# Side-chain requirements of a nanobody against ATPase subunit epsilon

The starting design is a 125-residue nanobody modelled against an exposed strand edge of the F-type H+-transporting ATPase subunit epsilon from Eubacteriales. All structures and effects on binding described here are computed, and none has been tested experimentally.

Target sequence: MKTFPLIISSPDGDLFRGDAGMLILRGTEGDLAIMAGHVPFVTAVVRSNCVVITDTDERKEGVIESGLLTVDADKTTVLTSALTWNK

Starting design: QVQLVESGGGLVQTGGSLRLSCAASGRTSSLYGVGWFRQAPGKEREFVSSIILLGSTPFYANSVKGRFTISRDNAKNTVYLQMNSLKAEDTAVYYCAASNLAIIPIPLPSSYNYWGQGTQVTVSS

Backbone model:
Amino acid sequence: MKTFPLIISSPDGDLFRGDAGMLILRGTEGDLAIMAGHVPFVTAVVRSNCVVITDTDERKEGVIESGLLTVDADKTTVLTSALTWNK
Amino acid sequence: QVQLVESGGGLVQTGGSLRLSCAASGRTSSLYGVGWFRQAPGKEREFVSSIILLGSTPFYANSVKGRFTISRDNAKNTVYLQMNSLKAEDTAVYYCAASNLAIIPIPLPSSYNYWGQGTQVTVSS
């Protein structure tokens, strides 16, 4: 599985930091899937379900309240007001 | 190059069910997602459902959630759309679409590089 560095952060600290195979969340134009690639991308994140598939094929799901997603050549970053992982 | 062939369309009464199939051939290893769009006469093509192949993660338009289920058979390079509790408003030509993009805005037709010819679904009352 191809992976990319992912950081999800809030003002209170990191909510995820590691390699991921996929990130799912909702941008301003609807649901969005991010996988490994070198495609610059930026969008606002609306309240939505957030799914991370990790480098060990673990599926983490939660609710993200808001944020900013940026994808660059080195990493994917989500800055959020809050993310609550299920379970 | 990828070719997509839909099947399973037809005429069905309200409340009935159909299963659409989308068989993919060619360089299918380049695909990240496969999905379904539909177009009724005089309307724009609209998103129905898609599945991201990594993790077999499904997405649904709000209008079909709970009634439609997308799935895949990896061995056959085939994606299925099980359509239950069909309504007259589901009448449309259904198109299979596939994406080779690493970032997929799921509901946007421009996110999908390959398209099938379409299969007619008609729901009569």

Numbering is sequential along each chain and follows no antibody scheme. In CDR3, Ala102, Ile104 and Ile106 form backbone hydrogen bonds with target Met35, Ala33 and Asp31, respectively. Binder Ile103 rests in a hydrophobic patch made of target Leu32, Ile34, Val39, Phe41 and Val71. CDR2 covers the surface around target Met22 and Ile24, while Tyr32 of CDR1 meets target Met35. Each design is made from, and compared with, the best so far, called the working design.

## CDR2 and the strand edge

With Ile52 to Trp and Thr57 to Glu, the nanobody scores far below the starting design. Ile52 lies against target Met22, Ala33 and Met35, and Thr57 touches target Ile24 and hydrogen-bonds to target Arg59. The variant cannot be placed reliably. Crowding by the indole is plausible, but the two effects are not separated.

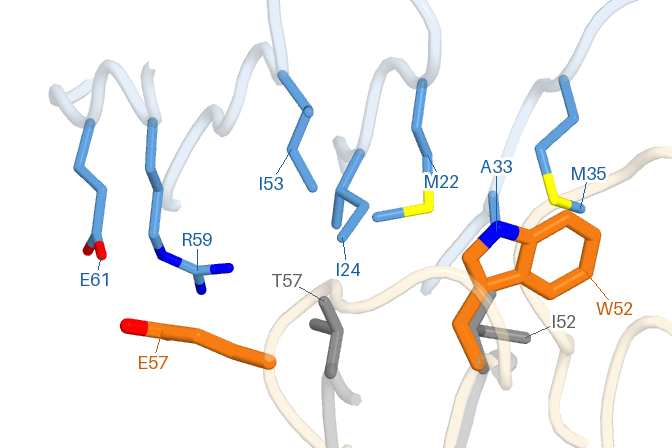
Ile52 to Trp and Thr57 to Glu, overlaid on the earlier pose, with old side chains gray, new ones orange, and target residues including Met22, Met35 and Arg59 blue. Throughout, dashed lines are the polar contacts of just the one model drawn; the discussion ignores those that don't recur across predictions.

Ile103 to Pro is computed to be strongly unfavorable, and no dependable pose emerges. Proline probably reaches the hydrophobic patch poorly and distorts the backbone between two hydrogen-bonded neighbors.

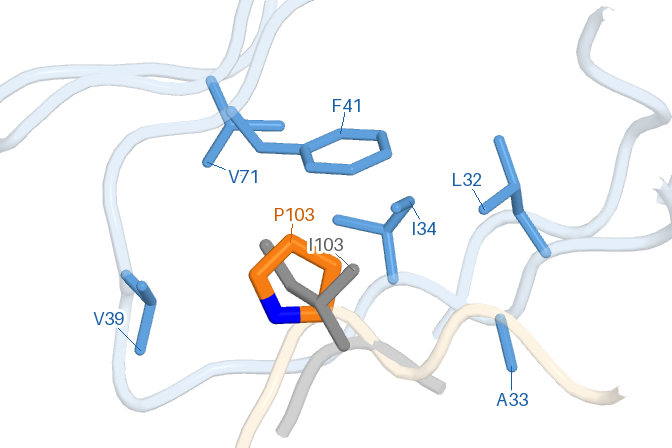
Ile103 to Pro beside target Leu32, Ile34, Val39, Phe41 and Val71.

Combining Leu54 to Pro, Ile103 to Leu and Ile106 to Lys gives a design that ranks far worse. The original residues contact the target around Met22, the hydrophobic patch and Asp31, respectively. With all three sites altered and the placement uncertain, the cause remains open.

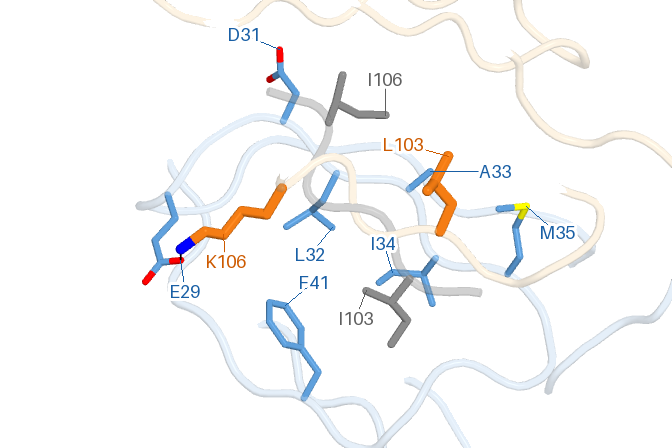
Ile103 to Leu and Ile106 to Lys near target Asp31, Ile34 and Phe41.

Ile104 to Val with Pro107 to Leu sharply decreases predicted affinity. Ile104 leans on target Met35, and Pro107 on target Gly30. A shorter side chain and a less constrained loop might each matter, though there is no trustworthy pose to inspect.

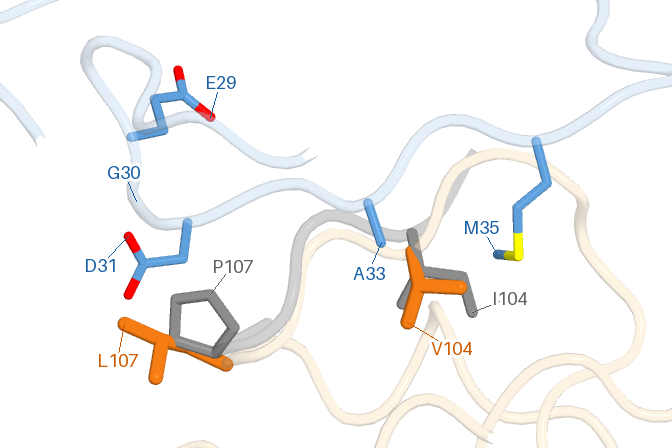
Ile104 to Val and Pro107 to Leu with target Gly30, Ala33 and Met35.

Ile52 to Tyr, alone, scores far below the starting design, which remains the working design. The model finds no convincing placement, suggesting that the space among target Met22, Ala33 and Met35 suits a compact aliphatic group better than an aromatic ring.

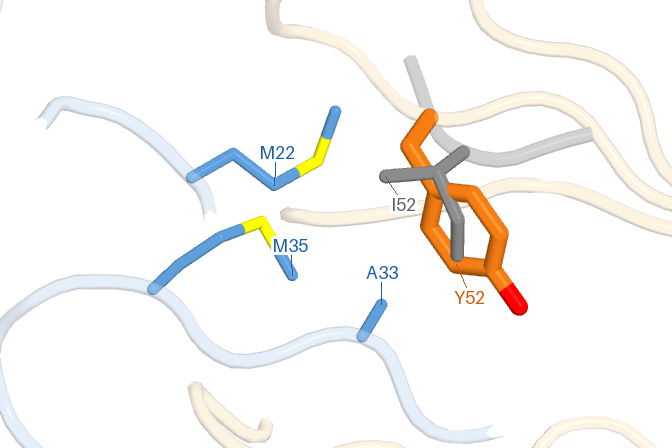
Ile52 to Tyr among target Met22, Ala33 and Met35.

## Around target Met35

A design carrying Ser29 to Asp, Leu54 to Val and Leu101 to Ser ranks better and becomes the working design. Leu54 touches target Met1, Gly21 and Met22, whereas Val54 touches Met22 and Met35. Binder position 29 makes no persistent contact, and position 101 only grazes Met35, before and after. Elsewhere, Tyr32 gains a hydrogen bond to the backbone of target Ala36, and Ala102 settles against target Met35 and Gly37. Closer enclosure of the methionine may explain the gain, but no single substitution can be credited.

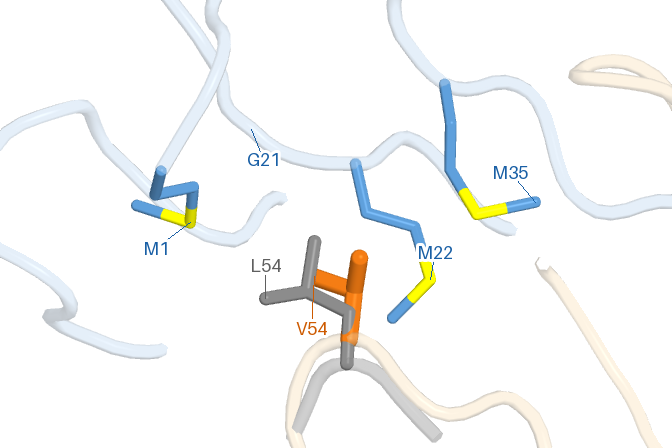
Leu54 to Val with target Met1, Gly21, Met22 and Met35.

Reverting Ser101 to Leu while changing Ile104 to Val is computed to be highly unfavorable. Leu101 still only brushes target Met35. Val104 keeps its backbone bond to target Ala33 but no longer reaches Met35. Ala102 also loses its packing against target Met35 and Gly37, as does Leu108 against target Glu29. Both designs containing Val104 fare badly, hinting that isoleucine's extra carbon matters, although neither isolates it.

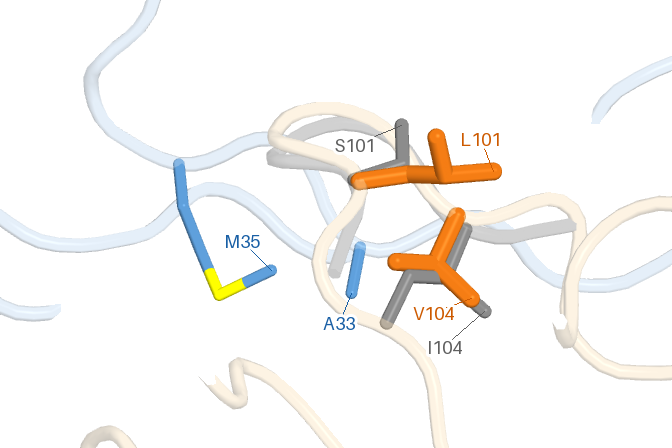
Ile104 to Val and Ser101 to Leu near target Ala33 and Met35.

Together, Tyr32 to Asn, Ile52 to Ala and Ile104 to Lys rank far worse, leaving the complex poorly defined. All three original side chains touch target Met35, so the combination probably strips away much of its nonpolar cover.

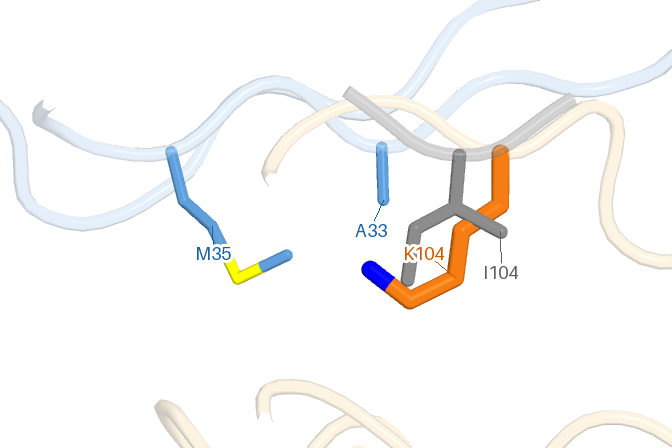
Ile104 to Lys beside target Ala33 and Met35.

With Ile52 to Arg, predicted affinity decreases steeply and no reliable pose is found. A long, charged side chain appears to suit isoleucine's nonpolar site as poorly as the aromatic ones do.

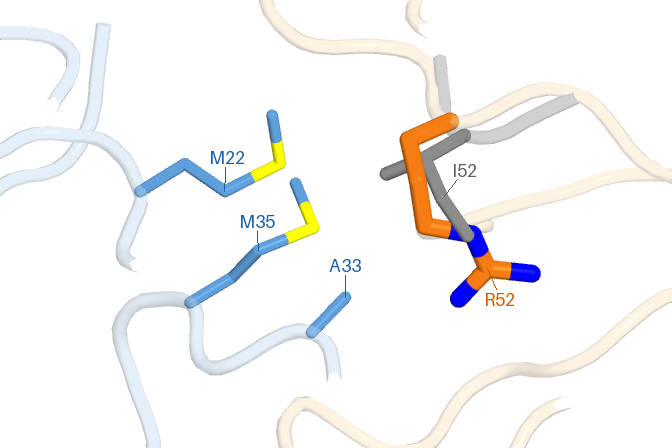
Ile52 to Arg among target Met22, Ala33 and Met35.

## Along the strand from target Asp31 to the Ala36 loop

Pro107 to Arg scores about level with the working design and is not retained. Proline here only skims target Glu29, Gly30 and Asp31. Arginine forms a salt bridge with Asp31, and Ile106 gains contact with target Leu32 and Ala33. The cost of desolvating the charges or losing proline's rigidity may offset these additions.

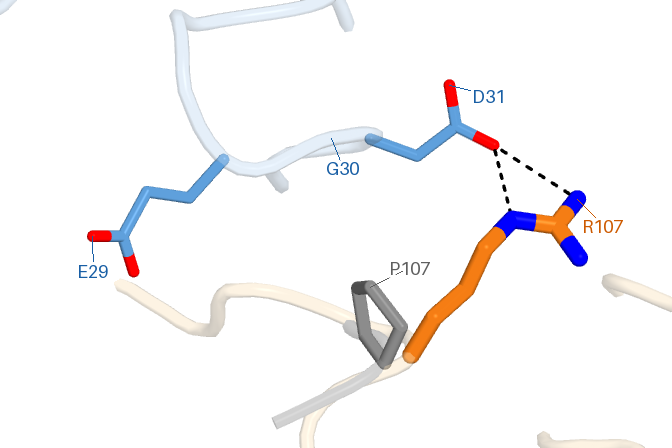
Pro107 to Arg with target Glu29, Gly30 and Asp31.

The pairing of Tyr32 to Pro with Ala102 to Met ranks far worse. Pro32 still touches target Met35 but lacks the hydrogen bond to target Ala36, while Met102 keeps alanine's contacts and adds one to Ala36. The lost bond or strain in either loop could outweigh the added packing.

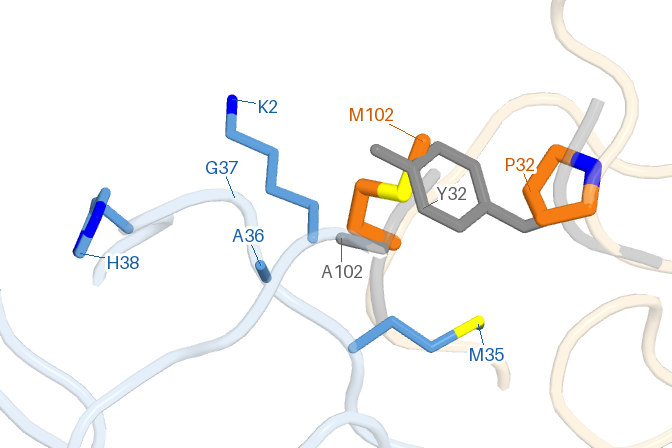
Ala102 to Met and Tyr32 to Pro near target Met35, Ala36 and Gly37.

Tyr32 to His, Ile104 to Arg and Ile106 to Phe jointly score far below the working design. They alter side chains that contact target Met35, Ala36 and Asp31. Added charge and bulk may disturb the strand pairing, but the modelled complex is too uncertain to tell.

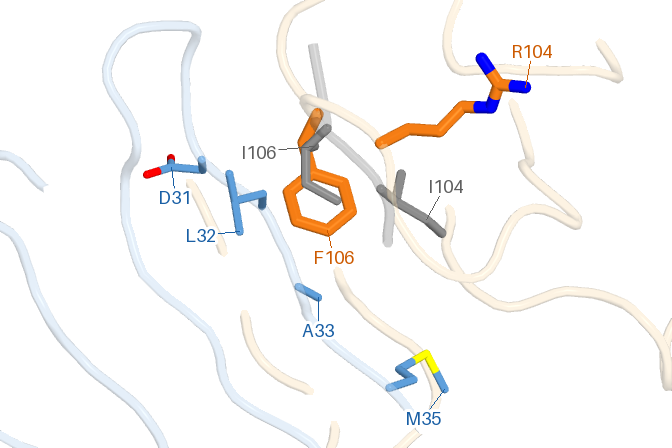
Ile104 to Arg and Ile106 to Phe along target Asp31, Leu32, Ala33 and Met35.

On its own, Ile106 to Asn is computed to be very unfavorable, with no clear docking arrangement. Isoleucine both lies against target Asp31 and bonds to its backbone. Asparagine could in principle make the same backbone bond, so isoleucine's nonpolar surface or its preference for extended conformations probably matters.

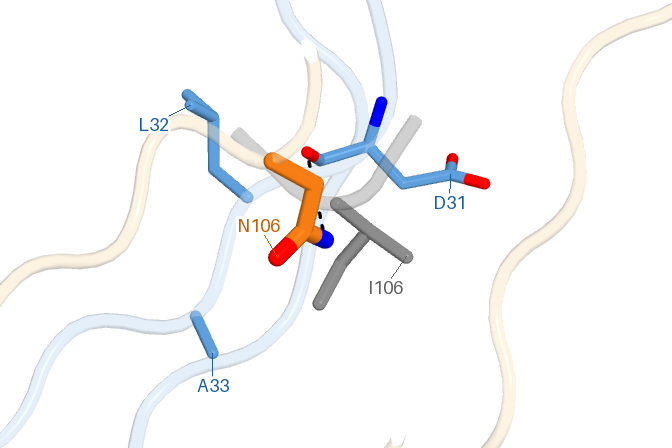
Ile106 to Asn beside target Asp31, Leu32 and Ala33.

## The hydrophobic patch and target Glu29

With Phe59 to Ser, Ile103 to Gln and Leu108 to Arg, predicted affinity decreases. Ser59 gives up phenylalanine's contacts with target Ile24 and Asp31. Gln103 retains target Ile34 and Phe41 but loses Val71, and Arg108 adds a salt bridge to target Glu29. Val54 and Ile106 gain packing, whereas Tyr32 loses its hydrogen bond and Ile52 its contact with target Met22. The nonpolar losses plausibly outweigh the new charge pair.

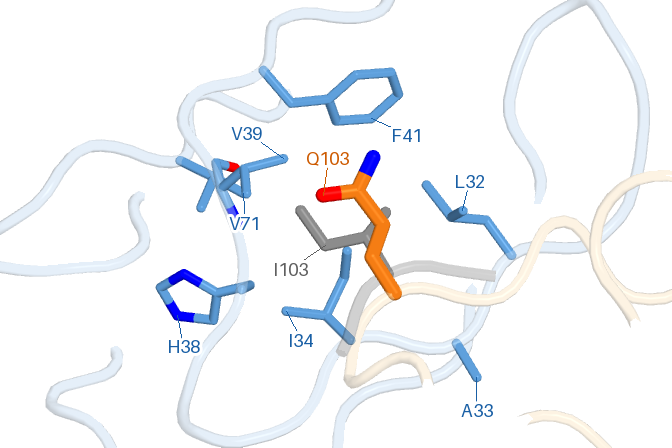
Ile103 to Gln facing target Ile34, Phe41 and Val71.

Ile103 to Val scores above the working design and is carried forward. Valine keeps contact with target Ile34 and Phe41 and exchanges Val71 for Val39, while binder Pro105 now reaches Phe41. Unlike proline, leucine or glutamine, valine preserves the beta branching that favors strands, and its smaller size may let the loop sit closer.

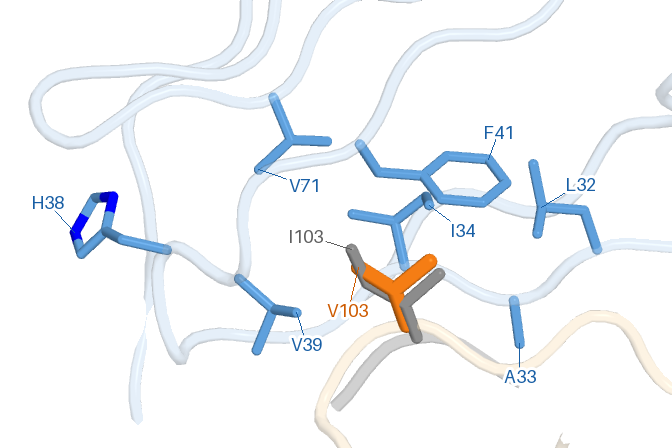
Ile103 to Val facing target Ile34, Val39, Phe41 and Val71.

Pro105 to Arg with Leu108 to Ile increases predicted affinity, and both substitutions are kept. Arg105 preserves proline's contacts with target Leu32 and Phe41 and adds a salt bridge to target Glu29. Ile108 touches Glu29 as leucine does, and Ile106 gains contact with Leu32. Adding a charge pair without sacrificing packing is a likely benefit, although the two substitutions are not assessed separately.

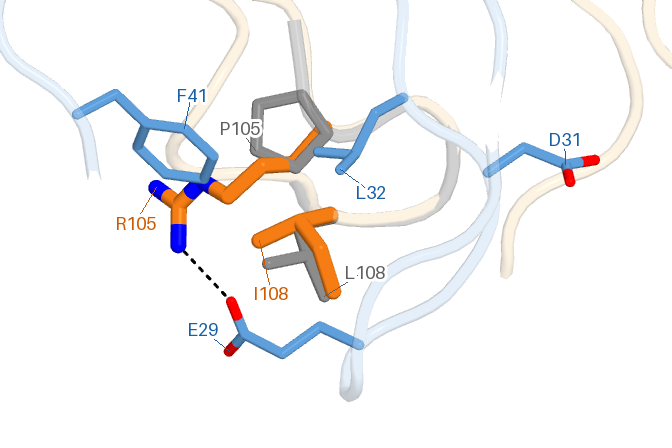
Pro105 to Arg and Leu108 to Ile with target Glu29, Leu32 and Phe41.

## The interface as a whole

The best design ranks far better than the start. It carries Ser29 to Asp, Leu54 to Val, Leu101 to Ser, Ile103 to Val, Pro105 to Arg and Leu108 to Ile, and its interface is predicted with confidence.

Final design: QVQLVESGGGLVQTGGSLRLSCAASGRTDSLYGVGWFRQAPGKEREFVSSIILVGSTPFYANSVKGRFTISRDNAKNTVYLQMNSLKAEDTAVYYCAASNSAVIRIPIPSSYNYWGQGTQVTVSS

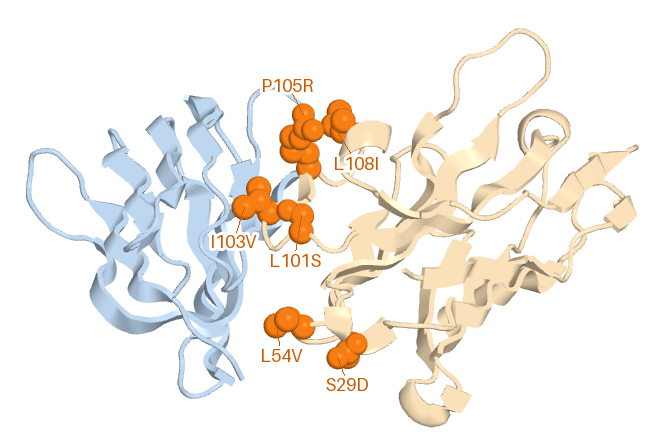
The final complex, with the target pale blue, the binder pale orange and side chains that differ from the start as orange spheres.

The predictions favor a CDR3 that pairs with the target strand through the backbone of positions 102, 104 and 106, with isoleucine retained at 104 and 106 and a small, beta-branched valine at 103 facing the hydrophobic patch. They also favor enclosing target Met35 with binder Tyr32, Ile52, Val54, Ala102 and Ile104, while Thr57 and Phe59 cover target Ile24. Charge appears most useful at the rim when packing is preserved, as with Arg105 beside target Glu29, but a salt bridge alone does not ensure a gain.

The clearest choices to avoid, judging from the modelled single substitutions, are tyrosine or arginine at binder position 52, proline at 103 and asparagine at 106. Replacing Tyr32, Phe59 or Ile104 also appears unfavorable, although that evidence comes only from combined substitutions.